# Reading a nanobody interface with an FMN-binding protein

A tryptophan, with its broad aromatic ring, stands out on one strand of this FMN-binding protein from Microbacteriaceae. The surrounding site mixes nonpolar side chains, several threonines and a few charges. The binder is a nanobody of 122 residues whose starting sequence has no reliably modelled position on the target.

Target sequence: MITPPGSPSGPATGYRDGTYTAIGWYGSLPSHHDVTLTIEDDTVTAVEITTPAEDETSLGYQQRFAAALPQAIVGRNIDELAVDRLAGSSGCSEGFMNALAKIKDDAAS

Starting nanobody: ELQLVESGGGLVQAGGSLTVSCAASGRTLSLFIMAWSRQAPGKERELVAGIDRGGYTGYADTVKGRFTISRDNAKNTLYLQMNSLKPEDTAMYYCAARELTRRRSSGGFKYWGQGTQVTVSG

Computed backbone of the complex, before any changes:
Amino acid sequence: MITPPGSPSGPATGYRDGTYTAIGWYGSLPSHHDVTLTIEDDTVTAVEITTPAEDETSLGYQQRFAAALPQAIVGRNIDELAVDRLAGSSGCSEGFMNALAKIKDDAAS
Amino acid sequence: ELQLVESGGGLVQAGGSLTVSCAASGRTLSLFIMAWSRQAPGKERELVAGIDRGGYTGYADTVKGRFTISRDNAKNTLYLQMNSLKPEDTAMYYCAARELTRRRSSGGFKYWGQGTQVTVSG
């Protein structure tokens, strides 16, 4: 059996299929989400996101963000995601994008 | 199970520096999201620094630029370097750990050490 030329094609062709979880911090501690994405064929096929805030205002933002997120990103190419004020929250969007960056690093390697 | 033991606390002058340590045993700390929390007399616990499994860090506004969280996987030890210390930093400092979660409302730290006292005079 020969090793294919070009090795695993992650750097040239995208991301390994799989399910990945990362924390996304935003603002100051303790603001964060744990984000789980499922990637198939460079496409987001599922997302789960936590709402760990303890105060009512922050929790409200997190819950609205979590409810809106799947429709905004499921079915999209992972490199085309640009979430910045989804559901009126730039903080939650920042947390998601920080977690996404870590997931992309994991999946590309 | 994961056990956490802090050390390195003490008395330090304002403007000074101090490193506190958290030795982990039972499991490798690199599998966890780790944090330092502190509690001053009469106040709620405050999360001051966190580090995830990939080494990304986060800080409370009150310590940004002055505190640095790090870990040494070979020694299974978490550190907090505290510079430019102020009397307001006086507190019991706790090491904490949790796993990543898919549960929507979960996010609290589950493993805690006994704490090490840091007192800033001055």
């Amino acid at each position: 059996m020969i090793t294919p030329p070009g090795s695993p094609s992650g750097p040239a062709t995208g991301y390994r299929d799989g399910t990945y979880t990362a924390i996304g911090w935003y603002g100051s501690l303790p603001s964060h989400h744990d984000v789980t994405l499922t990637i198939e064929d460079d496409t987001v096929t599922a997302v789960e996101i936590t709402t760990p805030a303890e105060d009512e205002t922050s929790l409200g933002y997190q819950q609205r963000f979590a409810a809106a997120l799947p429709q905004a990103i499921v079915g999209r190419n992972i490199d085309e995601l640009a979430v910045d004020r989804l559901a009126g929250s730039s903080g939650c969007s920042e947390g998601f994008m920080n977690a996404l960056a870590k997931i992309k690093d994991d999946a590309a390697s | 199970e994961l056990q956490l033991v802090e050390s390195g606390g003490g008395l330090v002058q304002a403007g000074g520096s101090l490193t506190v340590s958290c030795a982990a045993s039972g499991r490798t700390l690199s599998l966890f999201i780790m944090a330092w929390s502190r509690q001053a007399p009469g106040k709620e616990r405050e999360l001051v620094a966190g580090i995830d499994r990939g080494g990304y860090t986060g800080y409370a506004d009150t310590v940004k630029g002055r505190f640095t969280i790090s870990r040494d996987n070979a020694k299974n030890t978490l550190y907090l370097q505290m510079n430019s210390l102020k009397p307001e930093d006086t507190a019991m400092y706790y090491c904490a750990a949790r796993e990543l979660t898919r549960r929507r409302s979960s996010g609290g730290f589950k493993y805690w050490g006994q704490g090490t006292q840091v007192t800033v005079s001055g």

Every effect described here rests on a computed assessment of a predicted interface, so neither structures nor outcomes are measured. Residues are numbered sequentially along each chain, not by an antibody scheme. Each mutant is compared with the baseline, the best design up to that point.

## Y56L

How does Y56L change binding to the target?

Prediction: It erodes binding.

The replacement trades an aromatic ring and its hydroxyl in the binder's CDR2 for a smaller aliphatic side chain. Neither version is placed with confidence, so the comparison is uncertain and no contact explains it. Y56 stays.

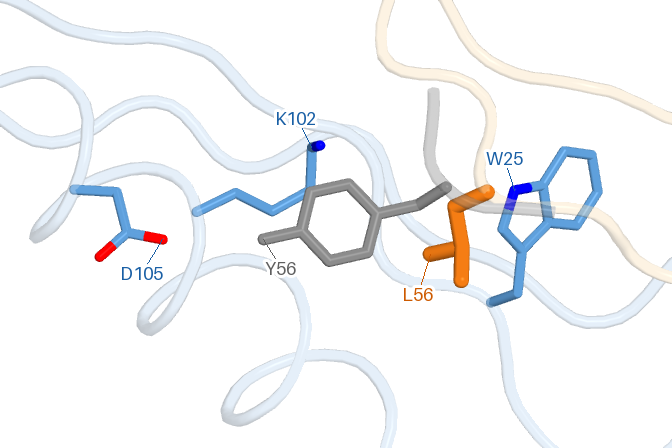
Y56L is shown with target W25, K102 and D105, with the old side chain gray, the new one orange and target residues blue. The close-ups each come from a single predicted structure, whose polar contacts are dashed; only those that persist from model to model count as bonds in the text.

## S106G

Does S106G impair binding of this nanobody to the target?

Prediction: No, it greatly improves binding.

The binder now takes up a definite position, with G106 in CDR3 just brushing target T50 and P52. Such light contact hardly accounts for the gain. More plausibly, glycine's lack of a side chain and its backbone freedom let CDR3 settle beside this target loop. S106G enters the baseline.

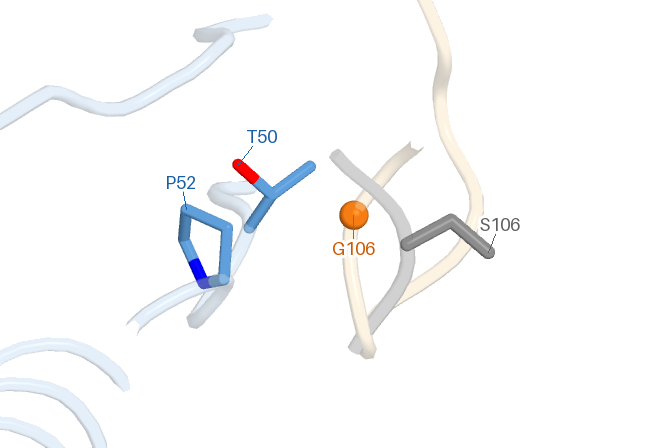
S106G is shown with target T50 and P52.

## R102S

True or false: compared with the baseline, R102S changes binding very little.

Prediction: False; binding deteriorates sharply.

In the baseline, R102 of CDR3 rests against target T36 and forms a salt bridge with target E48. Serine has neither the reach nor the positive charge for that role, which probably explains why the mutant has no dependable placement. R102 is kept.

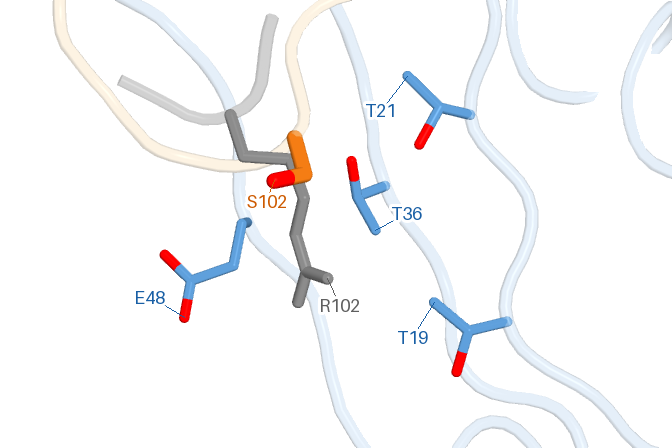
R102S is shown with target T19, T21, T36 and E48.

## I33V

Is binding to the target diminished in the I33V mutant?

Prediction: Yes, diminished.

I33 in CDR1 lies against the nonpolar side chains of target I23 and W25. Valine meets the same partners, so the contacts alone do not explain the loss. Being one carbon smaller, it may fill the space less snugly. The baseline keeps I33.

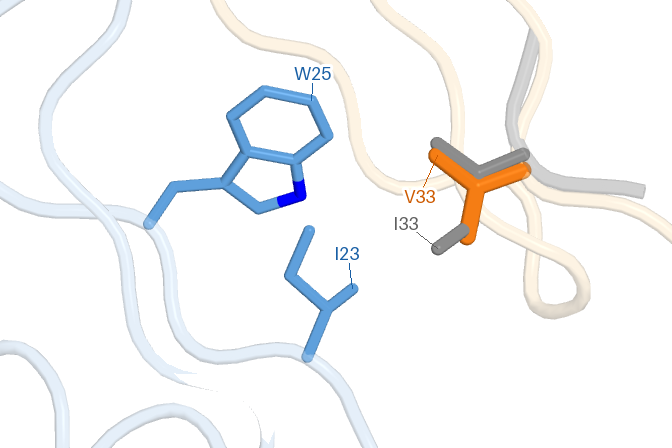
I33V is shown with target I23 and W25.

## T101K

Briefly, what does T101K do to binding?

Prediction: It severely erodes binding.

T101 in CDR3 sits against target D34 and makes a backbone hydrogen bond to it. With lysine, the binder loses its well-defined position. A positive charge might seem a good match for aspartate, but the long side chain may not fit where compact threonine does. T101 stays.

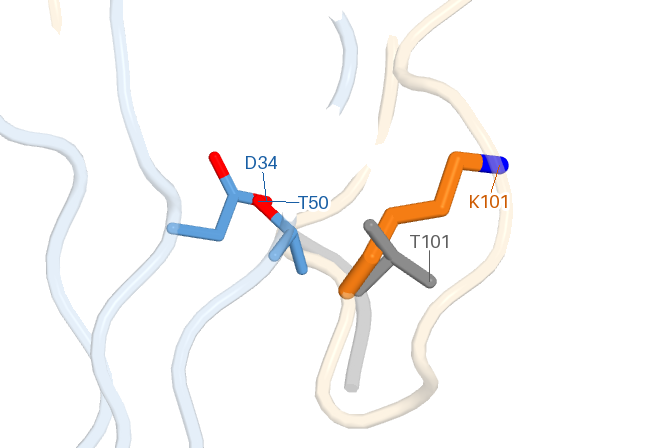
T101K is shown with target D34 and T50.

## Y56R

Does Y56R impair binding to the target?

Prediction: Yes, binding is heavily impaired.

In this baseline, Y56 of CDR2 leans on K102 and hydrogen-bonds to D105, both in a helical part of the target. The arginine mutant cannot be placed reliably. Since leucine also fares worse, though in an uncertain comparison, the tyrosine ring and hydroxyl seem useful here. Arginine may also be repelled by target K102. Y56 is retained.

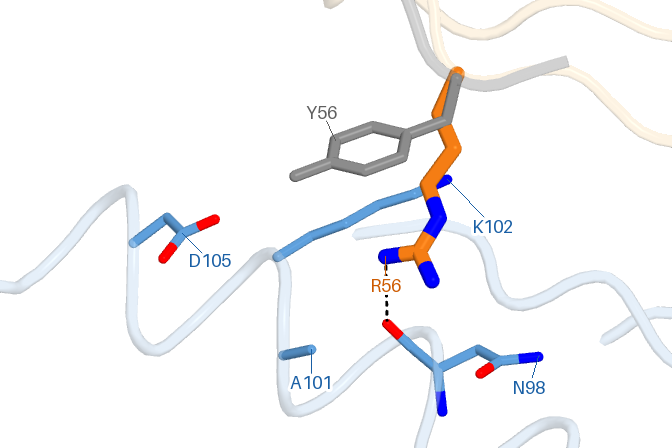
Y56R is shown with target N98, A101, K102 and D105.

## R102H

True or false: R102H leaves binding close to that of the baseline.

Prediction: False; binding deteriorates greatly.

Histidine is shorter than arginine and mostly uncharged at neutral pH. It is therefore unlikely both to lie along target T36 and to pair with target E48, as R102 does from CDR3. As with serine, no convincing arrangement of the complex emerges, and arginine stays.

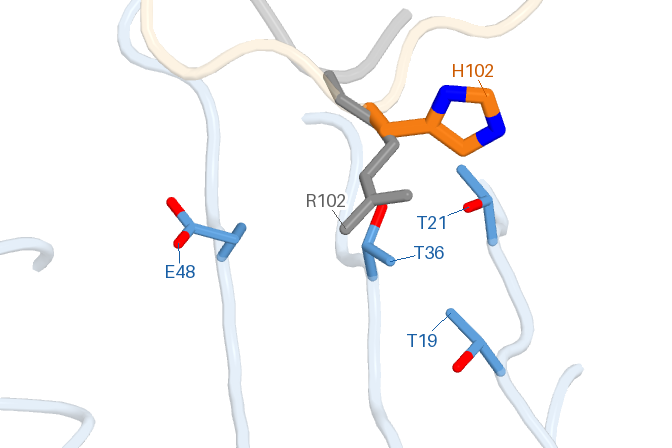
R102H is shown with target T19, T21, T36 and E48.

## I51Y

Is binding diminished in the I51Y mutant?

Prediction: Yes, greatly diminished.

I51 in CDR2 only grazes target W25, yet tyrosine here leaves the binder's position unresolved. So faint a contact explains little. This residue commonly points into a nanobody's core, where a bulky ring could distort CDR2. I51 is kept.

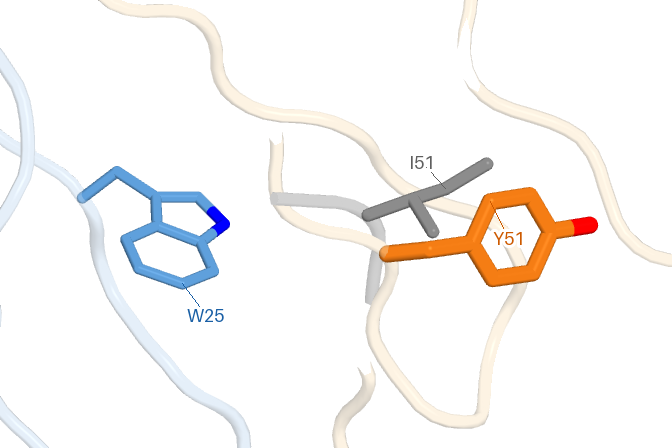
I51Y is shown with target W25.

## R104S

In short, how does R104S affect binding?

Prediction: It strongly erodes binding.

R104 in CDR3 holds target T51 through backbone hydrogen bonding, including a direct link between the two main chains. Serine has the same backbone atoms, but the mutant finds no trustworthy placement. The side chain may matter indirectly, by influencing the loop's shape. The baseline is unchanged.

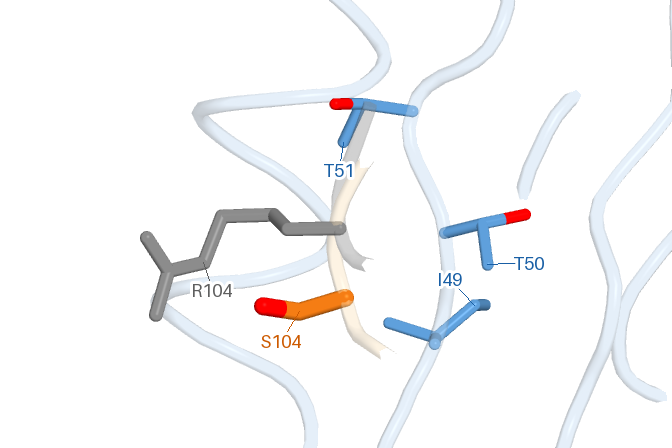
R104S is shown with target I49, T50 and T51.

## T57S

Does T57S impair binding of the nanobody?

Prediction: Yes, binding is severely impaired.

T57 in CDR2 makes only glancing contact with target W25. Serine keeps the hydroxyl and drops a methyl group, yet the complex is no longer modelled with confidence. The contact does not explain so large an effect, though threonine's branched side chain may help keep the backbone extended. T57 stays.

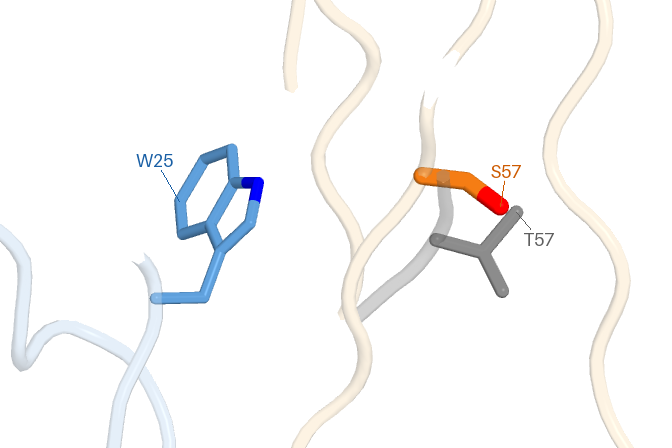
T57S is shown with target W25.

## R104P

True or false: compared with the baseline, R104P changes binding very little.

Prediction: False; binding improves.

Proline preserves the backbone hydrogen bonding between CDR3 and target T51, so arginine's charge appears dispensable. The contacts are unchanged, but proline's ring restricts the backbone and may hold it ready for pairing, which a flexible serine would do poorly. R104P joins S106G in the baseline.

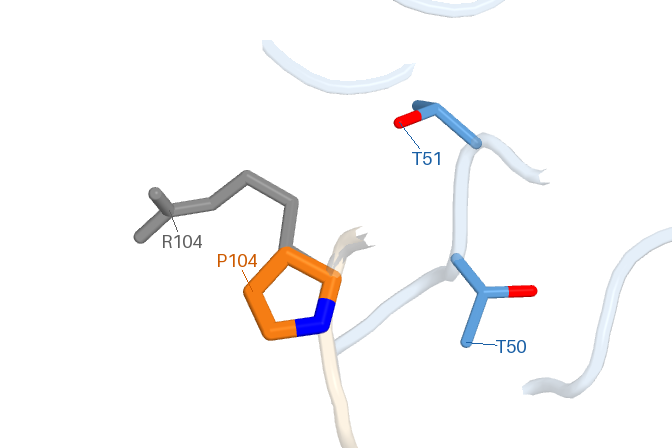
R104P is shown with target T50 and T51.

## T101S

Is binding to the target diminished in the T101S mutant?

Prediction: Yes, and by a large margin.

Serine at this CDR3 position keeps the backbone hydrogen bond to target D34 but no longer nestles against that residue. Elsewhere, binder I33 loses its packing with target W25. Taken with the lysine result, this suggests a space suited to threonine's size and branching. T101 is retained.

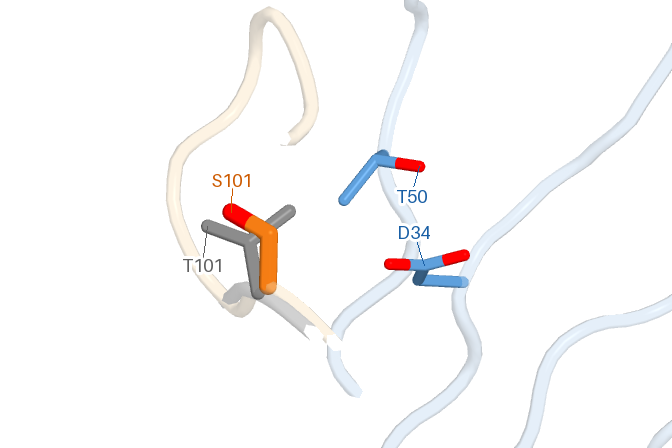
T101S is shown with target D34 and T50.

## G58A

How does G58A change binding?

Prediction: It greatly boosts binding.

G58 in CDR2 scarcely reaches target L29, whereas alanine presses against both W25 and L29. Binder D52 also gains contact with target W25, while binder I33 gives it up. The added methyl group probably fills a nonpolar gap, shifting the packing around the tryptophan toward CDR2. G58A is carried forward with S106G and R104P.

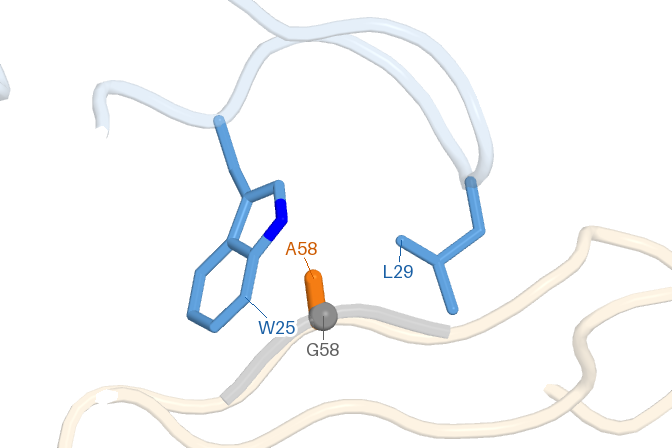
G58A is shown with target W25 and L29.

## R102P

Does R102P impair binding to the target?

Prediction: Yes, binding is greatly impaired.

Arginine's salt bridge to target E48 and its packing against T36 give way to faint contacts with target T21 and T36. Along CDR3, T101 also loses its backbone hydrogen bond to target D34, and P104 its bonds to target T51. Like serine and histidine, proline lacks arginine's reach and charge, and it seems to pull the loop out of alignment too. R102 stays.

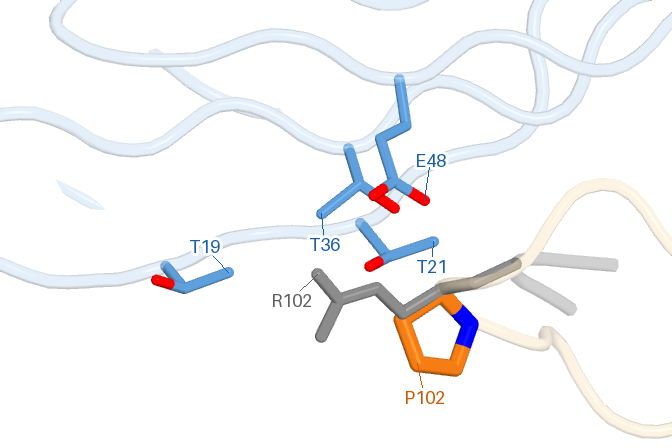
R102P is shown with target T19, T21, T36 and E48.

## S105K

True or false: relative to the baseline, S105K makes very little difference to binding.

Prediction: True.

Serine and lysine at this CDR3 position both merely skim target T51 and P52. The side chain probably faces solvent, where extra length and charge matter little. With no clear gain, the baseline keeps S105.

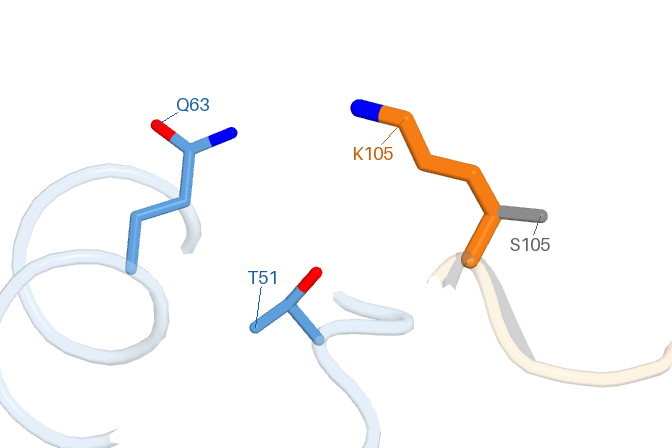
S105K is shown with target T51 and Q63.

## G106W

Is binding diminished in the G106W mutant?

Prediction: Yes, sharply diminished.

G106 in CDR3 lightly touches target T50 and P52, while tryptophan lies firmly against P52. Aromatic rings often pair well with proline, but closer contact brings no net benefit here. Glycine outperforms both serine and tryptophan, suggesting that the loop needs clearance or a backbone shape that side chains discourage. G106 stays.

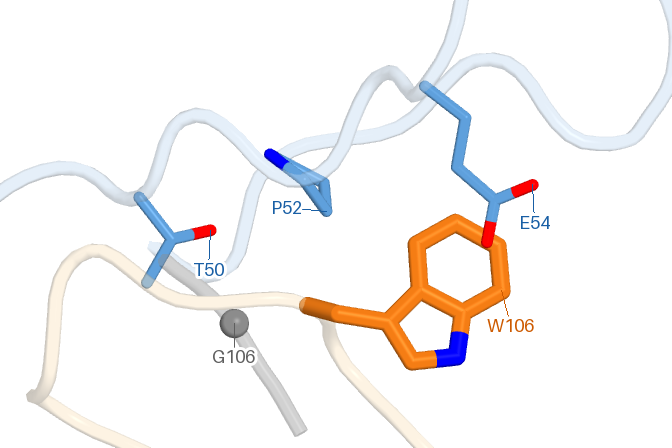
G106W is shown with target T50, P52 and E54.

## G58A, R104P and S106G together

The best design overall carries these three replacements. It is predicted to bind far better than the starting nanobody, and its interface is modelled with confidence.

Final nanobody: ELQLVESGGGLVQAGGSLTVSCAASGRTLSLFIMAWSRQAPGKERELVAGIDRGGYTAYADTVKGRFTISRDNAKNTLYLQMNSLKPEDTAMYYCAARELTRRPSGGGFKYWGQGTQVTVSG

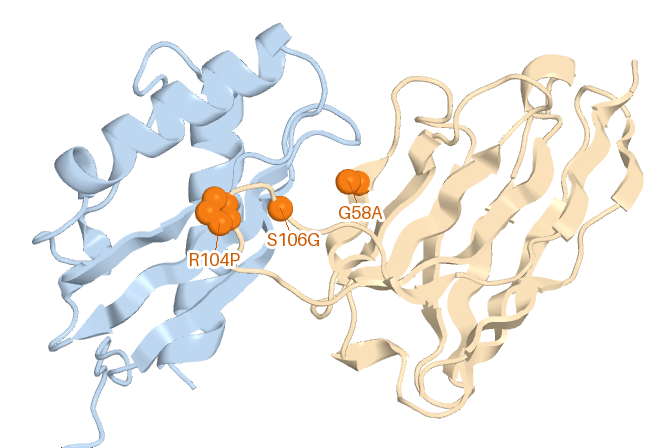
The final complex is shown with the target pale blue, the binder pale orange and the side chains that differ from the start as orange spheres.

## What this target wants from a binder

Around target I23, W25 and L29, the predictions favor closely fitted packing. Binder A58 meets W25 and L29, I33 covers I23, and L100 lies across target T21, A22 and I23. Binder D52 rests on I23 and W25 while forming a salt bridge with target K102, against which the binder's Y56 also sits.

Polar contacts border this patch. Binder Y59 pairs its backbone with that of target L29, and framework residues D61 and K64 hydrogen-bond to target S28. Binder R98 hydrogen-bonds to target H32 and forms a salt bridge with D34. No mutant tests these binder positions, or D52 and L100, so their roles rest on the modelled structure alone.

In CDR3, the predictions favor threonine at 101 beside target D34, a long, positive arginine at 102 for target E48, proline at 104 for backbone pairing with target T51, and glycine at 106. Position 105 accepts serine or lysine.

The predictions argue against replacing binder Y56 or R102, trimming I33, T57 or T101, putting serine at 104, and adding bulk at 51, 101 or 106. They favor a snug fit beside the target's tryptophan and a CDR3 shaped to keep its salt bridges and backbone hydrogen bonds.